Client: Which surface does my nanobody cover on its target, a DUF2760 domain-containing protein?

The target sequence is: MVRTGLCRRPGGGGPASGLAVLGALQREGRLLDFLQQDLTGHPDEDVGAAARVVHAGCRQWLRQAVELAPAVAEAEGATMPVPVGFDAQRIRLTGRVAGAPPYRGTVRHGGWVATTVRLPAVAEALDPRVLAPAEVEIE

The starting nanobody is: QVQLVESGGGLVQSGDSLRLSCTASGRKIIGFPLGWYRQAPGKRRELVADILPTGLENYADSVKGRFTISRDNTKDTVYLQMNSLKPEDTAVYYCNAVLVSPFGVYWGKGTQVTVSS

Predicted complex (target, then binder):
Amino acid sequence: MVRTGLCRRPGGGGPASGLAVLGALQREGRLLDFLQQDLTGHPDEDVGAAARVVHAGCRQWLRQAVELAPAVAEAEGATMPVPVGFDAQRIRLTGRVAGAPPYRGTVRHGGWVATTVRLPAVAEALDPRVLAPAEVEIE
Amino acid sequence: QVQLVESGGGLVQSGDSLRLSCTASGRKIIGFPLGWYRQAPGKRRELVADILPTGLENYADSVKGRFTISRDNTKDTVYLQMNSLKPEDTAVYYCNAVLVSPFGVYWGKGTQVTVSS
Repeated sequence: MVRTGLCRRPGGGGPASGLAVLGALQREGRLLDFLQQDLTGHPDEDVGAAARVVHAGCRQWLRQAVELAPAVAEAEGATMPVPVGFDAQRIRLTGRVAGAPPYRGTVRHGGWVATTVRLPAVAEALDPRVLAPAEVEIE
Repeated sequence: QVQLVESGGGLVQSGDSLRLSCTASGRKIIGFPLGWYRQAPGKRRELVADILPTGLENYADSVKGRFTISRDNTKDTVYLQMNSLKPEDTAVYYCNAVLVSPFGVYWGKGTQVTVSS
């Protein structure tokens, strides 16, 4: 137990890893700042310029932290079989689902699966609820 | 309030280099994303390059390998080094500073770059 000194609930950690992800997205792309702004009344060009900044920082961090692949091989709009015994975590069925598999349907979204995860470790001494520190410049 | 003033534009020949500068006043720019955009006659203003506070640089495909963005936070200045200029680089070049909280984007008044054949 590398995080010795702290007893965690069985079956998983608390929200600390999710909060760390939010903190990283704020640090790298100012995501929390952006999501809290009322964009109504701002020119589309200005919103676009800001979105490029947020997108670039968040994208760089995300690519470093995880590798993603679609859950299915078929492109959106393609027809695919859904065999007996399909993985219901990876494939969610909608529409006229009747009877039992096998089915045949159209991919409406390919899904996302993390194939590699390199999320930062959460330091035991840090309060995970502090997503980003205040920055105070001293004279 | 941030005021941005571009300089360094001019008329040059194809293949020449120019260096644009954009100086901020009113606030330090040390923590802000900064960028260069350009607008040719009859076209929309398009991104040329930007630089994040983290140092991450992004470039339009049309300028990769020829243009370099940089900044000097001690002078509150962002630069665009433009090498191997082409006639299609002719445009008014604008710098900007992006504030995400509170939301606002500041634009300079622009500097003309004209590249003759």

Consultant: It covers a mostly helical face. A hydrophobic patch, including target Phe34, Ala50 and Val53, is bordered by acidic Asp33, Glu45 and Asp46 and by the loop residues Arg30, Gln37, Leu39 and His42. The nanobody's CDR3 loop lies across the patch, supported by CDR1, CDR2 and the framework. Numbering is sequential along each chain, with no antibody scheme. The interfaces are predicted structures, and every change in binding is computed from them rather than measured. Each mutant is made from, and compared with, the best design so far, called the template.

Client: What does P102R do? In the binder's CDR3, Pro102 only grazes target Gln37.

Consultant: The mutant is level with the template in silico. Arginine also just brushes Gln37, so its charge seems to find no use. Pro102 stays.

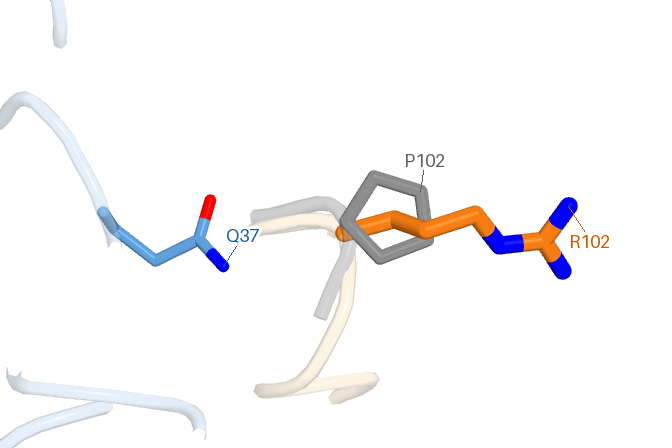
P102R beside target Gln37, with the old side chain in gray, the new one in orange and target residues in blue. Here and below, any dashes link polar atoms that lie close in one sampled model; the text counts only contacts that most of the models share.

Client: Binder Ser101 rests against target Asp33 and hydrogen-bonds to Gln37. How about S101N?

Consultant: It is expected to make no real difference. Asparagine keeps both contacts, suggesting that either small polar side chain can do this job. The template keeps serine.

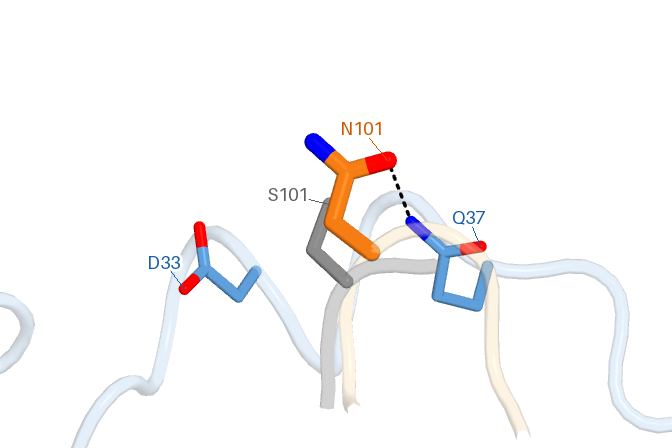
S101N with target Asp33 and Gln37.

Client: And F103A? Binder Phe103 sits among target Gln37, Leu39, His42, Asp46, Val47 and Ala50, with a backbone hydrogen bond to Gln37.

Consultant: This mutant underperforms by a wide margin in silico and is dropped. Alanine keeps the backbone bond but packs against Asp46 alone, and the salt bridge from binder Arg45 to target Glu45 is also lost. A methyl group probably leaves empty the hollow that the ring fills.

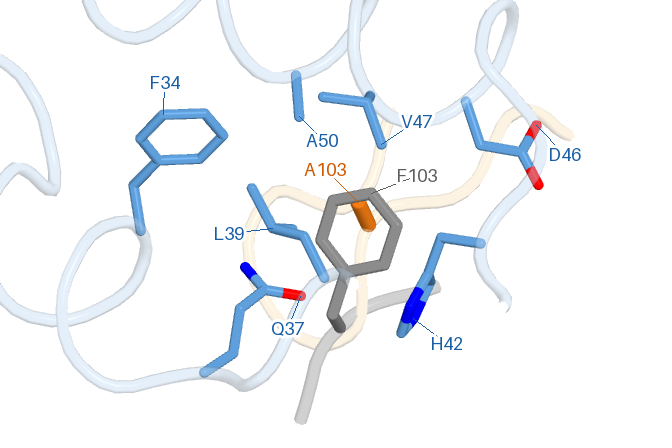
F103A amid target Phe34, Gln37, Leu39, His42, Asp46, Val47 and Ala50.

Client: Further along CDR3, Val105 leans on target Asp46. What happens with V105T?

Consultant: It is expected to hurt greatly, so valine stays. The mutant cannot be placed reliably on the target, which leaves no contacts to interpret. Threonine is shaped like valine but has a hydroxyl in place of a methyl, so the position may need a nonpolar group, though that is only an inference.

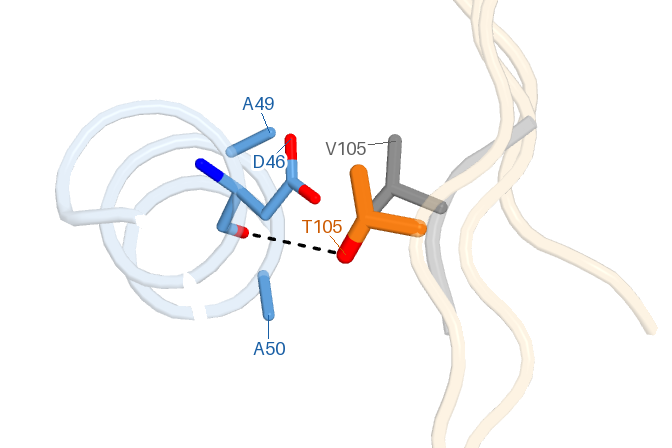
V105T near target Asp46, Ala49 and Ala50.

Client: What about I30E in CDR1, where Ile30 makes no consistent contact with the target?

Consultant: The prediction is essentially unchanged, and the mutation is not kept. Glutamate finds no steady partner either, which probably explains why such different chemistry matters so little.

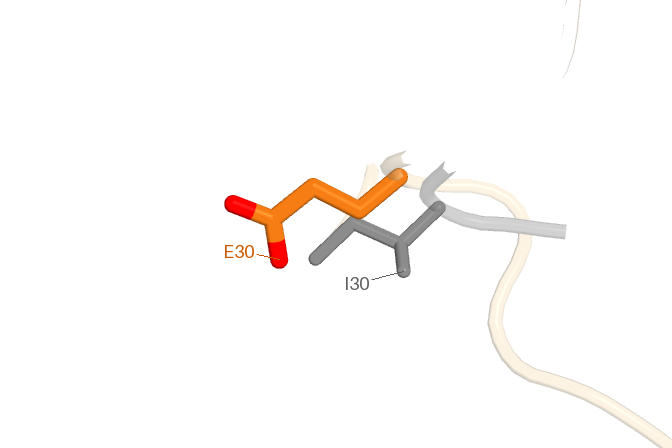
I30E, with no target residue close enough to be drawn.

Client: In CDR2, Pro53 only just reaches target Arg30. How does P53D fare?

Consultant: It outperforms the template in silico. Binder Asp53 forms a salt bridge with target Arg30, and the likely benefit is that a marginal contact becomes a pairing of opposite charges. This mutant becomes the template.

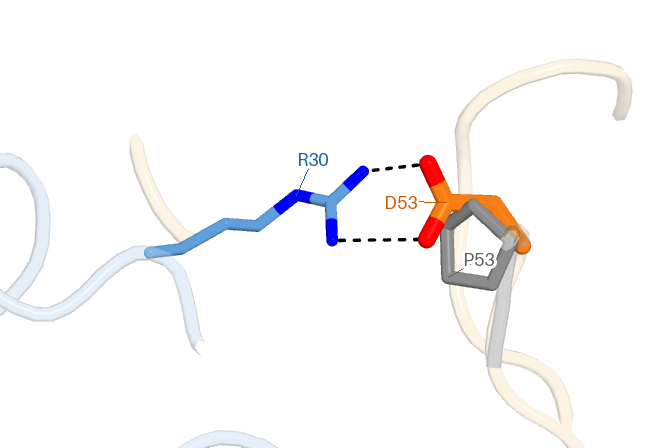
P53D beside target Arg30.

Client: Gly31 in CDR1 makes a backbone hydrogen bond to that same arginine. What does G31Y do?

Consultant: It comes out about even in silico. Tyrosine preserves the backbone bond, and it both lies against target Glu137 and hydrogen-bonds to it. These contacts at the rim may be too exposed to water to add much. Glycine stays.

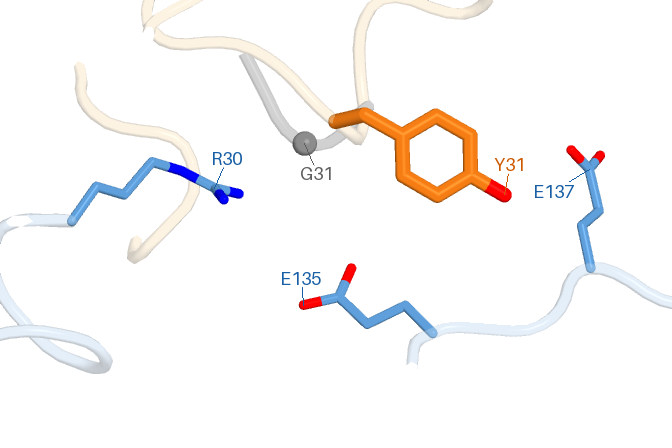
G31Y with target Arg30, Glu135 and Glu137.

Client: Back at binder Ser101, with its contacts to target Asp33 and Gln37, what about S101R?

Consultant: That is expected neither to help nor to hurt, so it is left out. Arginine still lies against Asp33 and adds a salt bridge to it, but gives up the Gln37 hydrogen bond, while binder Val100 loses touch with target Arg30. The gain and losses may cancel.

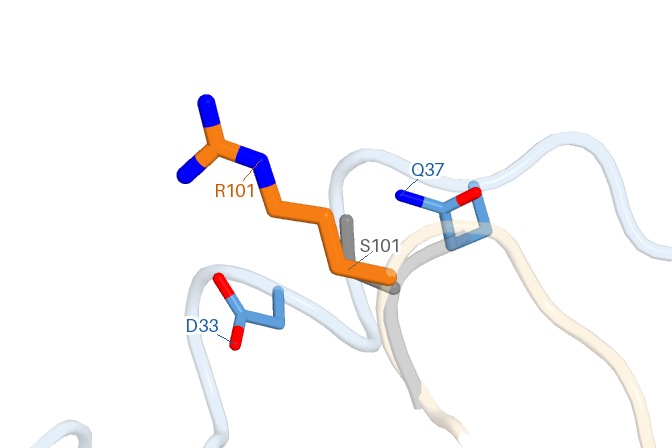
S101R with target Asp33 and Gln37.

Client: How does G31M compare, given binder Gly31's backbone bond to target Arg30?

Consultant: It roughly matches the template in silico and is not adopted. The bond disappears, and methionine merely skims target Arg30 and Glu135. That suggests the bond contributes little.

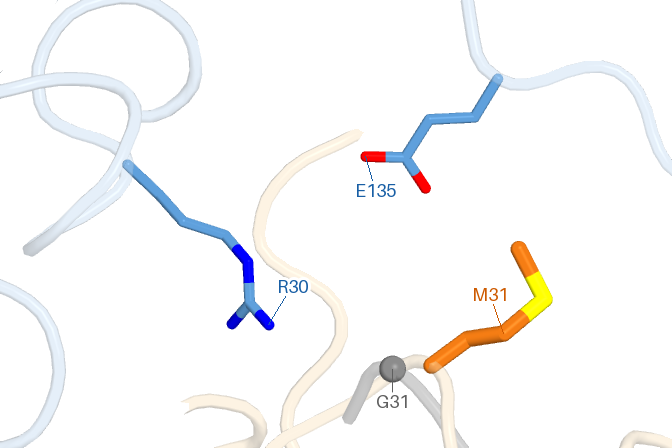
G31M near target Arg30 and Glu135.

Client: And G31E, which puts an acid where that glycine meets target Arg30?

Consultant: No real change is predicted, and the template stands. The backbone bond goes, and the glutamate lies near target Glu137, another negative charge. Solvent may screen the repulsion at this edge of the site.

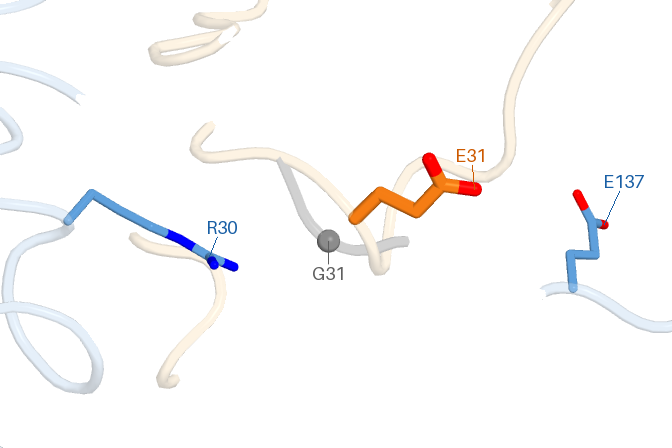
G31E near target Arg30 and Glu137.

Client: G31R puts a positive charge in place of the same Arg30-bonded glycine. What follows?

Consultant: Another tie in silico. The new arginine trades the backbone bond for a salt bridge with target Glu135, and binder Leu52 loses contact with target Val53. With aromatic, nonpolar, acidic and basic replacements all faring alike, this position appears permissive. Gly31 remains.

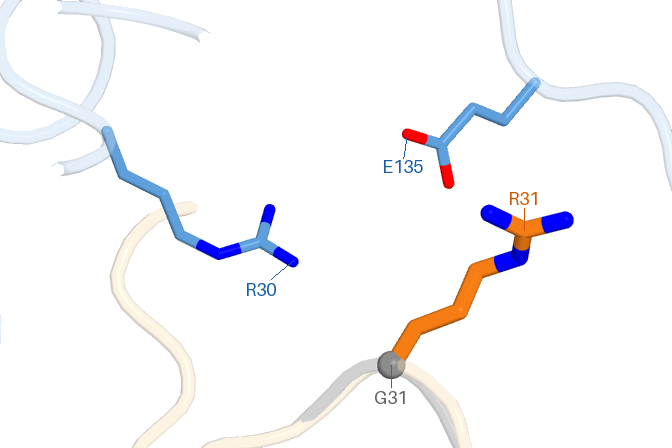
G31R near target Arg30 and Glu135.

Client: What about F103W? Binder Phe103 is still nestled between the target's loop residues Gln37, Leu39 and His42 and its helical Asp46, Val47 and Ala50.

Consultant: The mutant performs much like the template in silico. Tryptophan touches all the same residues and hydrogen-bonds to His42, although its backbone bond to Gln37 is lost, as is the bond from binder Ser101. The hollow seems to accept a larger aromatic ring without rewarding it, so phenylalanine stays.

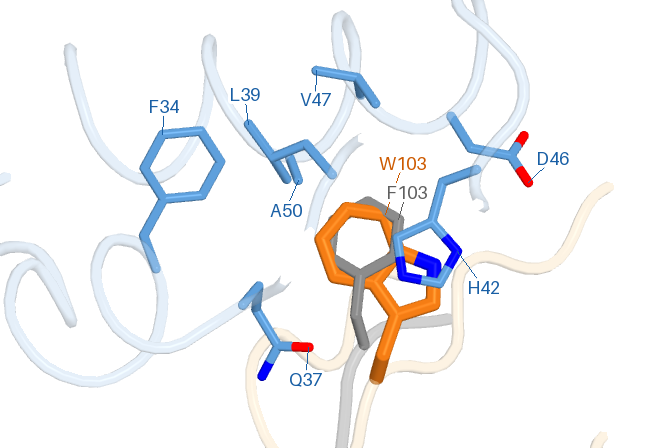
F103W amid target Phe34, Gln37, Leu39, His42, Asp46, Val47 and Ala50.

Client: Pro33 in CDR1 rests on target Val53. What is the prediction for P33A?

Consultant: It is expected to help. Alanine keeps the Val53 contact, and the differences appear elsewhere. Binder Val98 and Trp107 now reach target Ala49, and binder Val100 gains a backbone hydrogen bond to target Gln37. Meanwhile, binder Gly31 loses its bond to target Arg30, and binder Phe103 its contact with target Asp46. Removing the rigid proline may let the loops settle differently, though the contacts do not establish that. P33A joins P53D in the template.

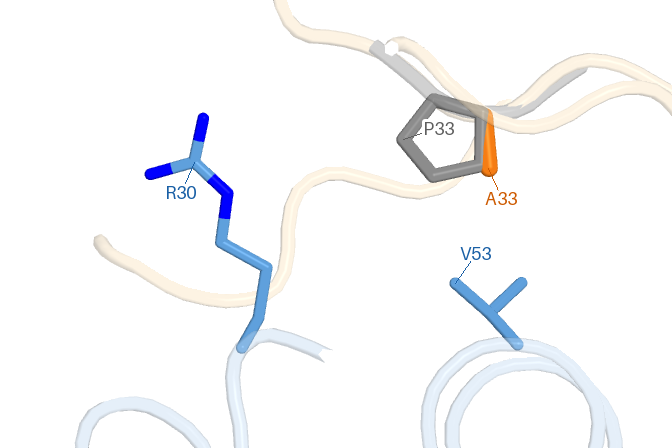
P33A with target Arg30 and Val53.

Client: In this template, binder Phe103 touches target Gln37, Leu39, His42 and Ala50. How does F103L do?

Consultant: It underperforms in silico and is set aside. Leucine makes a backbone bond to Gln37 but packs only against His42, and binder Trp107 loses its contacts with target Asp46 and Ala49. Being hydrophobic is apparently not enough without the reach and flat face of a ring.

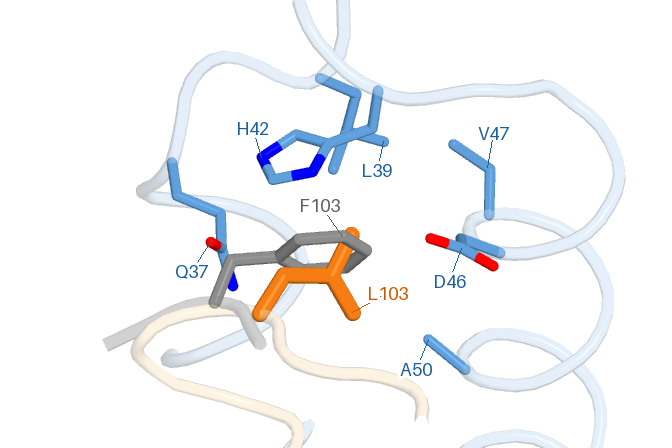
F103L amid target Gln37, Leu39, His42, Asp46, Val47 and Ala50.

Client: And F103N, replacing the same ring between the target's loop and Ala50 with an amide?

Consultant: That mutation is expected to hurt, so Phe103 is retained. Asparagine touches target His42 and hydrogen-bonds to it, but no longer reaches Gln37, Leu39 or Ala50. A polar bond probably cannot make up for the lost packing.

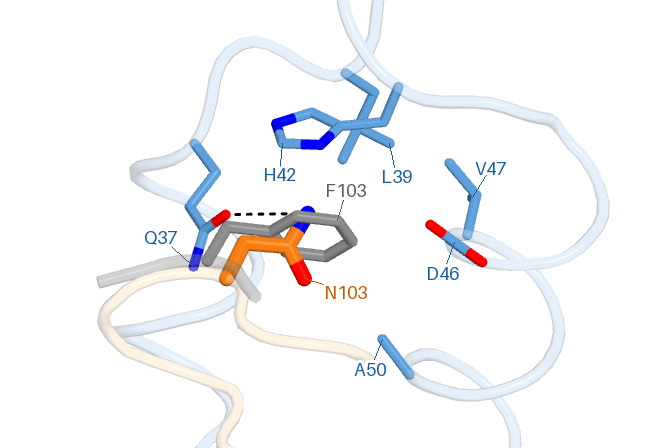
F103N amid target Gln37, Leu39, His42, Asp46, Val47 and Ala50.

Client: Asn58 in CDR2 has only a glancing contact with target Ala56. What does N58V change?

Consultant: It is neutral in silico and is not carried forward. Valine hardly meets Ala56 either, so its hydrophobic surface probably goes unused.

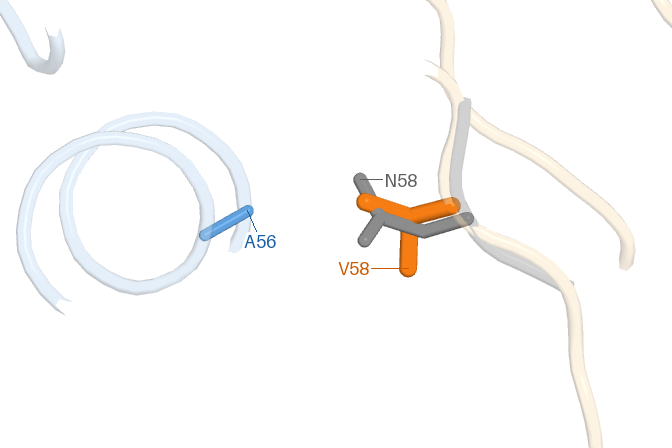
N58V beside target Ala56.

Client: Which design ranks highest overall?

Consultant: The one carrying P33A and P53D. It far outperforms the starting nanobody in silico and its interface is predicted with confidence, although whether it really binds is unknown.

Its sequence is: QVQLVESGGGLVQSGDSLRLSCTASGRKIIGFALGWYRQAPGKRRELVADILDTGLENYADSVKGRFTISRDNTKDTVYLQMNSLKPEDTAVYYCNAVLVSPFGVYWGKGTQVTVSS

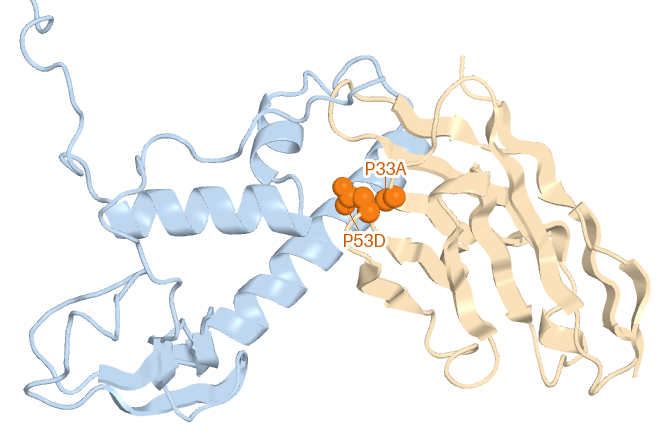
The whole final complex, with the target in pale blue, the binder in pale orange and the side chains from P33A and P53D as orange spheres.

Client: So what does this target want from a binder?

Consultant: The predictions favor a largely hydrophobic CDR3, with an aromatic ring at binder position 103 to fill the space among target Gln37, Leu39, His42 and Ala50. Phenylalanine and tryptophan serve about equally. They also favor valine at binder position 105 against target Asp46, aspartate at 53 to pair with target Arg30, and alanine over proline at 33, against target Val53.

Other modelled contacts support these, though no mutant tests them directly. Binder Val98 and Val100 cover the hydrophobic patch, and binder Leu52 and Leu56 lie along the helix around target Ala56. In the framework, Arg45 forms a salt bridge with target Glu45, and Trp107 hydrogen-bonds to target Asp46.

The predictions argue against alanine, leucine or asparagine at binder position 103, and against threonine at 105. They are indifferent to the replacements tried at binder positions 30, 31, 58, 101 and 102, even those that add a salt bridge, so a new contact alone is no reason to expect tighter binding.